# Fitting a nanobody to an archaeal TfoX domain protein

The starting design was a nanobody that set all three of its binding loops (CDRs) against an archaeal TfoX N-terminal domain-containing protein.

Target sequence: MKYFDPEKMGQIRDELEEEILQWPGVSTREMMGCLCYLHGKSMIAFLVTDGIVMSKLSEEEQKDLSKVSKKVSFKIGGKTIRKPVWELRTRDNLRTILPFLKKSYEATTKSKK

Starting nanobody: EVKLVESGGGLVQPGGSLRLSCAASGRTSDIVNMGWYRQTPGKQRDLVAGILNLETPLYGDSVKGRFTISRDNTKNTVYLQMNSLKPEDTAVYYCAADSVDERTGEGSLYWGQGTQVTVSS

A model of the two together, with the target as the first chain:
Amino acid sequence: MKYFDPEKMGQIRDELEEEILQWPGVSTREMMGCLCYLHGKSMIAFLVTDGIVMSKLSEEEQKDLSKVSKKVSFKIGGKTIRKPVWELRTRDNLRTILPFLKKSYEATTKSKK
Amino acid sequence: EVKLVESGGGLVQPGGSLRLSCAASGRTSDIVNMGWYRQTPGKQRDLVAGILNLETPLYGDSVKGRFTISRDNTKNTVYLQMNSLKPEDTAVYYCAADSVDERTGEGSLYWGQGTQVTVSS
């Protein structure tokens, strides 16, 4: 039961991790069939096949992201994930989402002791 | 560290419903995810449902919209509502919690003792 295909996503994952794992306190874990990026106990984001969910974006930041990125529908167990899933298939997709991924990370630093 | 106690299992006829509960205690502030797995003899534990980041419900493919996970915001408790139960849902159901120690960054996966669900044919 796997919502993240490491064979399909391998190059995009590697490039994303080259950036995010340099950020202080970031770890990666597979949780509940998803690939998760955490700052301590706070989730930054999680990956599904061909998509990313940002955990800590404000409504304003989500509006800004939607101007430059595409939301996709992702179903698990016949139900669509309620949070926005942003397309992550190409290097262009990755370049577009990285500044917002950084914003999600920065929000976790403010809530961390 | 984290202790999980399941309840609500039992015997039910096909087409029936059950509601499972899992109460967490101990260092519950370290919990990142909670959910339910099930296991039949000789097989690995399969994800049934989870709440990722304590906010995003996820479901295994085998439950096909028949099950709903929820969390009580004021308690460290998750629930699994199981409807339209089938004989193939017969299993031991385990509550699970992923935790991360805030000080060390170390992750742990905790399991309850399990509760038997039996759907008679």
């Amino acid at each position: 039961m796997k919502y993240f295909d490491p064979e399909k996503m391998g190059q995009i994952r590697d490039e994303l991790e080259e950036e995010i794992l340099q950020w202080p306190g970031v770890s990666t874990r597979e949780m509940m069939g998803c690939l998760c990026y955490l700052h301590g106990k706070s989730m930054i984001a999680f990956l599904v096949t061909d998509g990313i969910v940002m955990s800590k974006l404000s409504e304003e930041e989500q509006k800004d992201l939607s101007k430059v990125s595409k939301k996709v529908s992702f179903k698990i167990g016949g139900k669509t994930i309620r949070k926005p899933v942003w397309e992550l298939r190409t290097r262009d997709n990755l370049r577009t989402i990285l500044p917002f991924l950084k914003k999600s990370y920065e929000a976790t630093t403010k809530s961390k002791k | 560290e984290v202790k999980l106690v399941e309840s609500g299992g039992g015997l039910v006829q096909p087409g029936g419903s059950l509601r499972l509960s899992c109460a967490a205690s101990g260092r519950t502030s370290d919990i990142v995810n909670m959910g339910w797995y099930r296991q039949t003899p000789g097989k690995q534990r399969d994800l049934v449902a989870g709440i990722l980041n304590l906010e995003t419900p996820l479901y295994g493919d085998s439950v096909k919209g028949r099950f709903t996970i929820s969390r009580d915001n004021t308690k460290n408790t998750v629930y699994l509502q199981m409807n339209s139960l089938k004989p193939e849902d017969t299993a031991v159901y385990y509550c699970a919690a992923d935790s991360v120690d805030e000080r060390t960054g170390e992750g742990s996966l905790y399991w309850g003792q399990g509760t038997q669900v039996t759907v008679s044919s």

Every structure and outcome here was computed, and none was measured. Numbering is sequential along each chain, and residues belong to the nanobody unless labelled as the target's.

In CDR2, L52 lay in a hydrophobic patch formed by target M31, M32, C34, C36, M43 and F46. Nearby, L58 rested on target I76, and E55 made a salt bridge with target K83. V32 in CDR1 and V100 and E102 in CDR3 gathered around target K41. Each trial mutated the best design so far, called the parent sequence.

## The polar rim

In trial 1, N53D and G107S together ranked better. D53 kept the contact with target M43 and added a salt bridge to target K56, while S107 hydrogen-bonded to target R29, which glycine had only grazed. Either bond may have helped, and both mutations were carried forward.

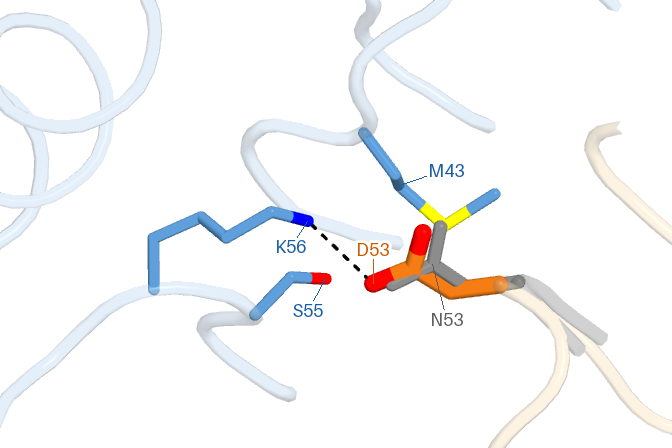
N53D beside target M43, S55 and K56, with the old side chain gray, the new one orange and target residues blue. Dashes in these pictures mark polar contacts in a single prediction; the description keeps to bonds found in a majority of the models.

Trial 2 combined G50I, E55D, T56S and E102Q, and was computed to be strongly unfavorable. The shorter D55 kept its salt bridge to target K83 but lost the packing, and neutral Q102 gave up a salt bridge to target K112. I50 pressed against target M32, possibly crowding it.

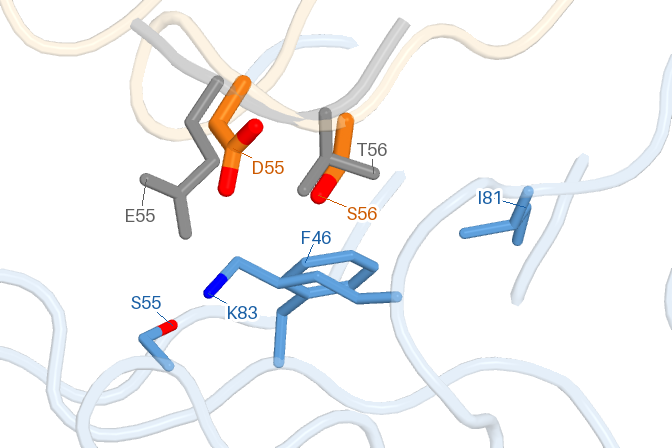
E55D and T56S near target F46 and K83.

Trial 3, with D53G, L54F, V100I and S108Y, ranked worse. G53 lost the salt bridge to target K56, though E55 took it over, and I100 traded target G40 for target L38. Neither new aromatic residue made a lasting contact, leaving the decline without a clear explanation.

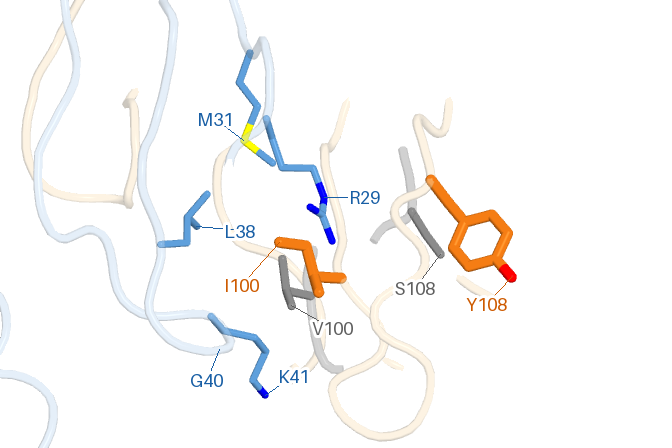
V100I and S108Y, with target R29, L38 and K41.

## Around the target's methionines

The mutations of trial 4, G35K, L58I, Y59H and V100N, were expected to hurt. N100 hydrogen-bonded to target R29, but G105 and S107 stopped doing so, and positions 58 and 59 both lost target Y3. K35 also brought a charged side chain against the nonpolar target M32.

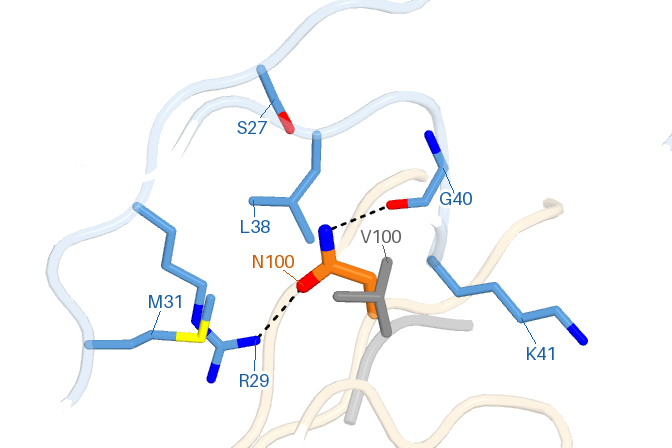
V100N among target R29, G40 and K41.

Trial 5 paired G35F with S107Y and ranked far worse. The new rings met target M32 and M31 respectively, the hydrogen bond from position 107 to target R29 disappeared, and the nanobody shifted. The original pose may have lacked room for this much bulk.

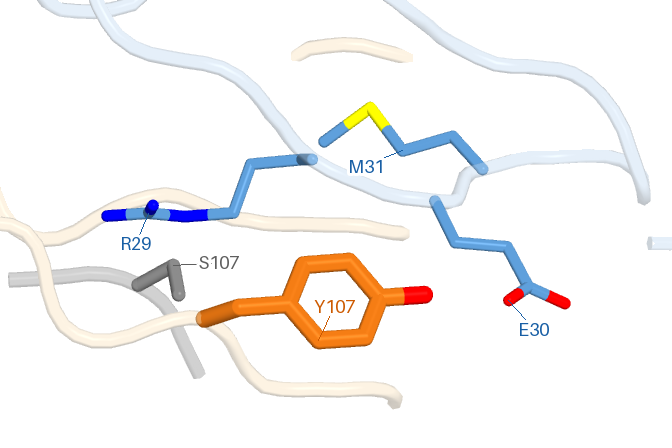
S107Y beside target R29, E30 and M31.

With M34V, G50Q, L58I and V100W, trial 6 was much less likely to bind, by the model. The complex was too uncertain for its contacts to be read. As in trial 2, a larger residue had replaced G50 near target M32.

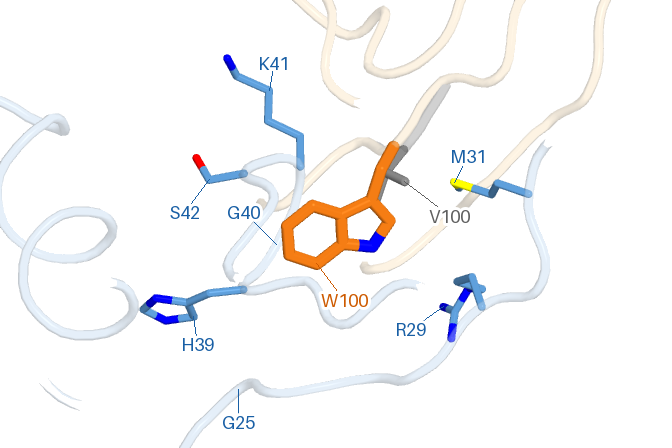
V100W overlaid on the parent's pose, near target R29, G40 and K41.

Trial 7 introduced G35V, L52Q, L58Y and D98L, a strongly unfavorable set in the calculation. No reliable placement emerged. L52 had nestled against target M32, C34, C36 and F46, where a polar amide would plausibly shed water without finding good hydrogen-bond partners.

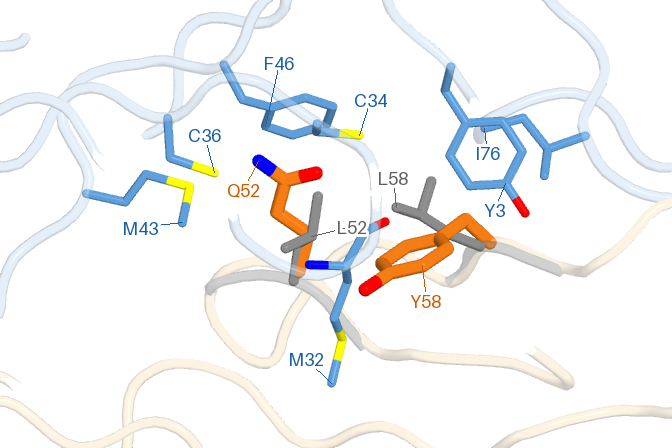
L52Q and L58Y overlaid on the parent's pose, near target Y3, M32, F46 and I76.

## The flanks of the hydrophobic patch

In trial 8, S29D, D30W, Y59L and D98L were expected to hurt greatly. Position 29 lost its backbone hydrogen bond to target K41, which W30 scarcely reached. L59 kept the backbone bond to target Y3 but left target I76 and K79. L98 still touched target M31, though without a negative charge to complement the nearby target R29.

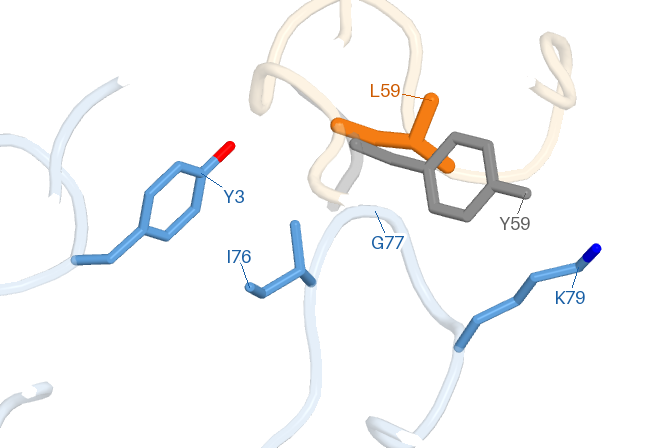
Y59L with target Y3, I76, G77 and K79.

Trial 9 made N33S, D53N, V100I and S107G, and the ranking was essentially unchanged. Reversing trial 1 removed its bonds to target K56 and R29, while the larger I100 spread across target R29, L38 and K41. Gains and losses may have cancelled, and the parent sequence stayed.

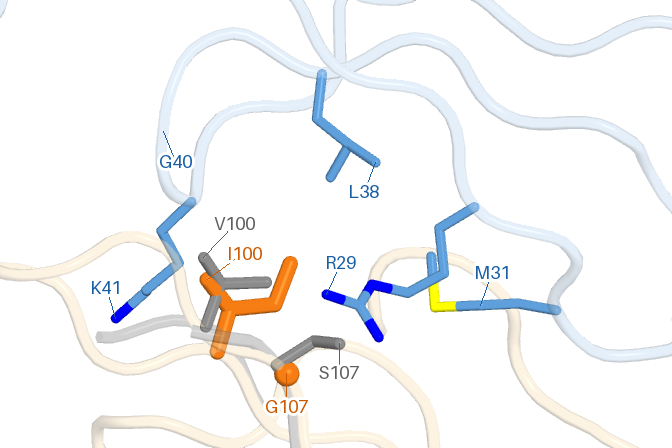
V100I and S107G near target R29, L38 and K41.

E55V, L58F, D98G and V100L ranked far worse in trial 10. The model could not place this variant with confidence. It lacked the acidic side chains that had met target K83 and M31, but no single mutation could be blamed.

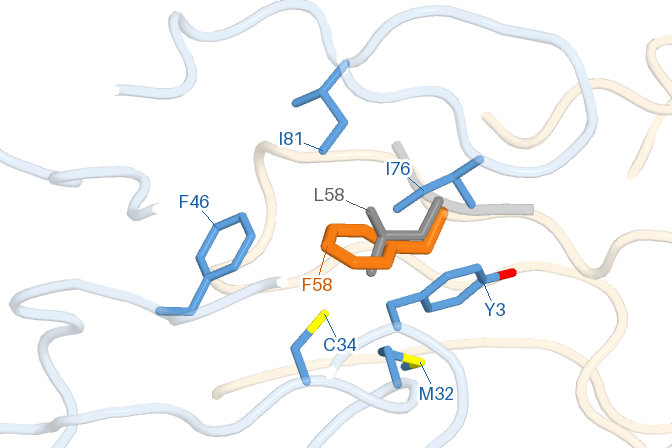
L58F among target Y3, M32, I76 and I81.

Trial 11, carrying V32L, D53Y, V100P and S107K, was computed to be highly unfavorable. No dependable pose was found. Removing the acid beside target K56 and adding a lysine near target R29 may have spoiled the charge match, and proline could have distorted CDR3.

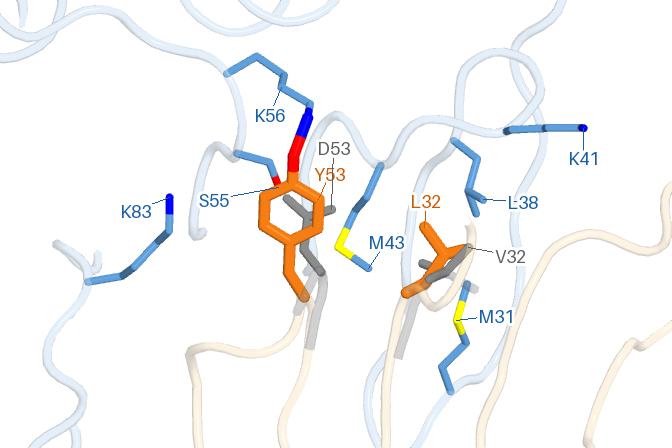
D53Y and V32L with target L38, K41, M43 and K56.

## The arginines on either side

Trial 12 brought N33S, P57E, V100I and S107H, which were expected to help. E57 added a salt bridge to target R82, where proline had offered only packing. I100 and H107 both lay against target R29 and M31, and E102 paired with target K41. Arginine offers a nonpolar stem as well as a charged tip, so both kinds of contact could suit it. This variant became the parent sequence.

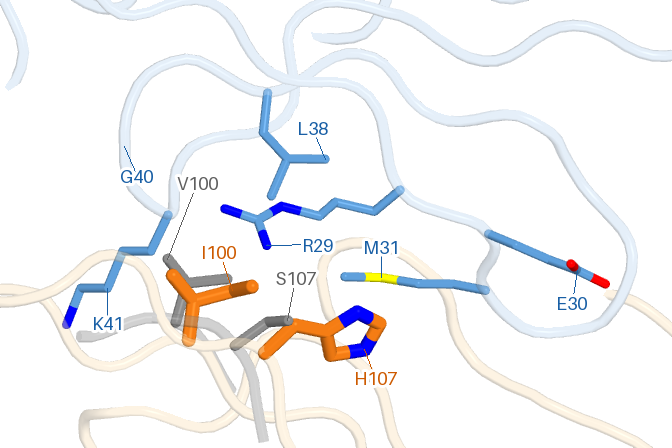
V100I and S107H beside target R29, M31 and K41.

In trial 13, V32W, L58F, Y59V and E102Y made binding much less likely, by the model. W32 and F58 touched more of the target, but V59 lost the backbone bond to target Y3, and Y102 lost the salt bridge to target K41. Broader packing apparently did not compensate.

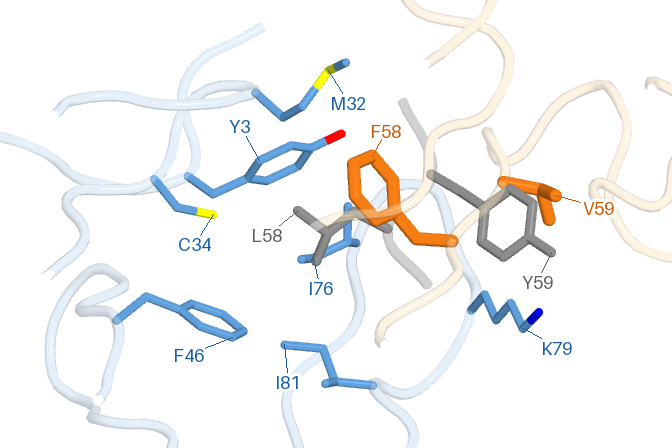
L58F and Y59V near target Y3, M32, I76 and K79.

Trial 14 tested V32Q, I100W, E102Q and H107Q, and ranked worse. Q32 gained hydrogen bonds to target R29 and K41, but Q102 lost the salt bridge to that lysine. Positions 100 and 107 both withdrew from target M31, suggesting that their earlier packing had been useful.

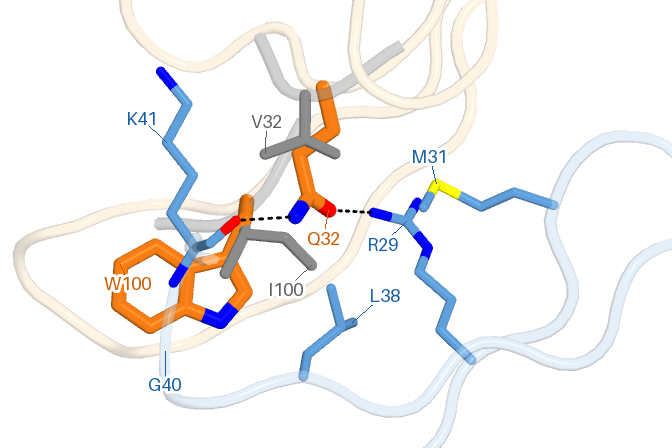
I100W and V32Q with target R29, M31 and K41.

M34V, D53G, Y59D and L109I were computed to be favorable in trial 15. D59 left target Y3 and K79 for a backbone-to-backbone hydrogen bond with target T80 and a salt bridge to target R82. E55 replaced D53 as the partner of target K56, and framework D46 paired with target K2. Since V34 and I109 made little or no contact, Y59D was a plausible contributor, though never tested alone. All four entered the parent sequence.

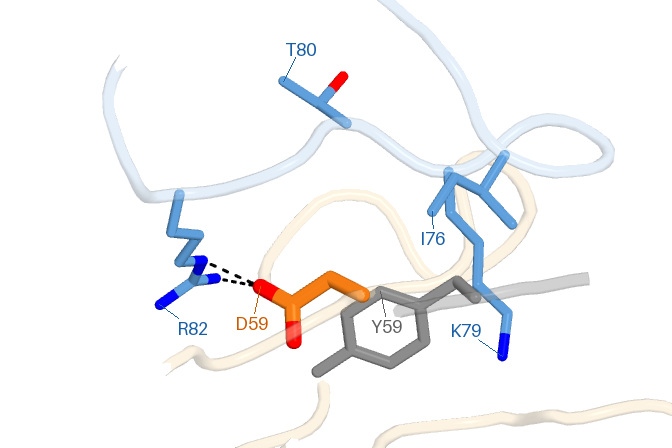
Y59D beside target K79, T80 and R82.

## CDR2 at the center

Trial 16, with V34Y, L52F, E55Y and E57D, ranked much worse. F52 touched the same target residues as leucine had, but Y55 lost the salt bridge to target K56. D57, one carbon shorter than glutamate, lost both the salt bridge and the backbone bond to target R82, suggesting that reach mattered as well as charge.

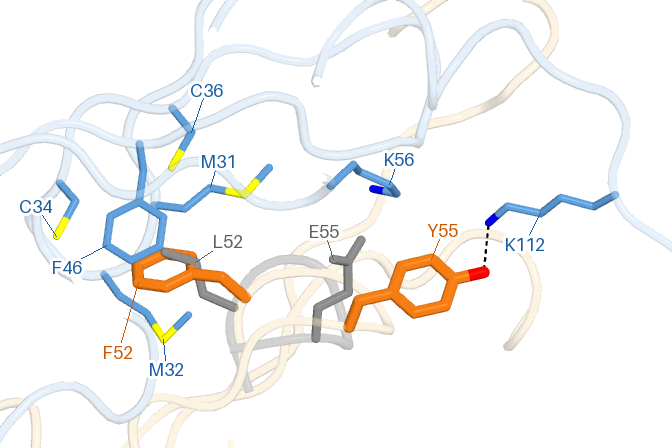
L52F and E55Y with target M32, C36, F46 and K56.

In trial 17, S33K, L52G, L58S and I100V were expected to hurt severely. The model settled on no trustworthy arrangement. Shrinking positions 52, 58 and 100 probably stripped away packing across the interface, including that on target F46, I76 and M31.

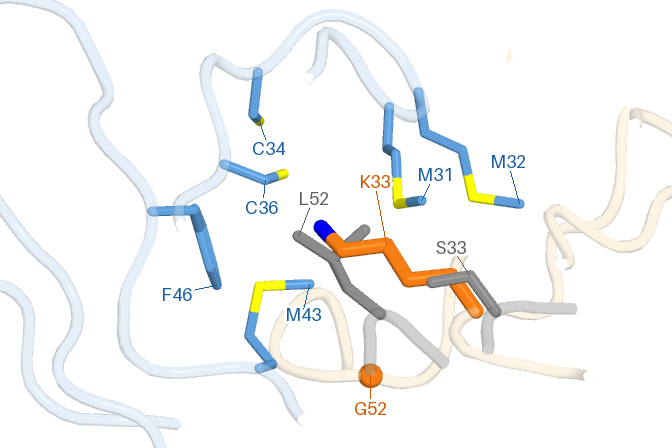
L52G and S33K near target M31, M32, M43 and F46.

## The whole interface

The best design came from trial 15 and ranked far better than the start. It carried N33S, M34V, N53G, P57E, Y59D, V100I, G107H and L109I.

Final nanobody: EVKLVESGGGLVQPGGSLRLSCAASGRTSDIVSVGWYRQTPGKQRDLVAGILGLETELDGDSVKGRFTISRDNTKNTVYLQMNSLKPEDTAVYYCAADSIDERTGEHSIYWGQGTQVTVSS

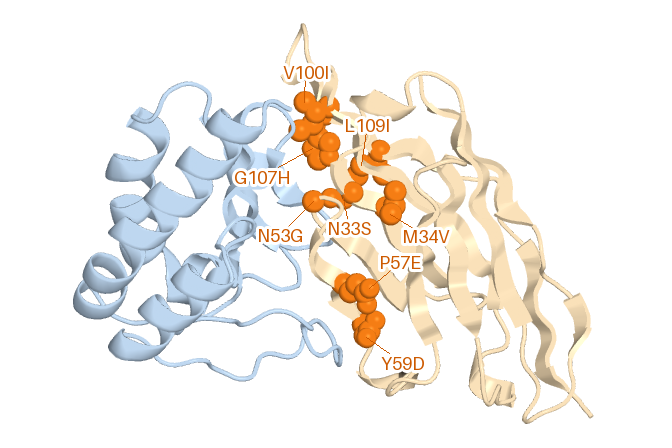
The final complex, with the target pale blue, the nanobody pale orange and side chains that differ from the start as orange spheres.

The predictions favored medium-sized hydrophobic side chains for packing: L52 in the target's methionine-rich patch, L58 against target M32, I76 and I81, and V32 and I100 against target M31 and K41. The ring of H107 extended that packing over target R29 and M31.

Around these, they favored acids able to reach the target's basic residues: E55 for target K56, E57 and D59 for target R82, and E102 for target K41. Backbone hydrogen bonds from positions 57, 59 and 61 also lined the nanobody up along target R82, T80 and G78. An acid at position 53 appeared dispensable when E55 took its partner.

The predictions disfavored designs that enlarged G35 or G50 beside target M32, replaced V32, L52 or L58, or removed the charge of E55, D98 or E102. Because mutations always came in groups, each preference remained an inference. Overall, the model favored a snug hydrophobic center with a well-placed acidic rim over added bulk.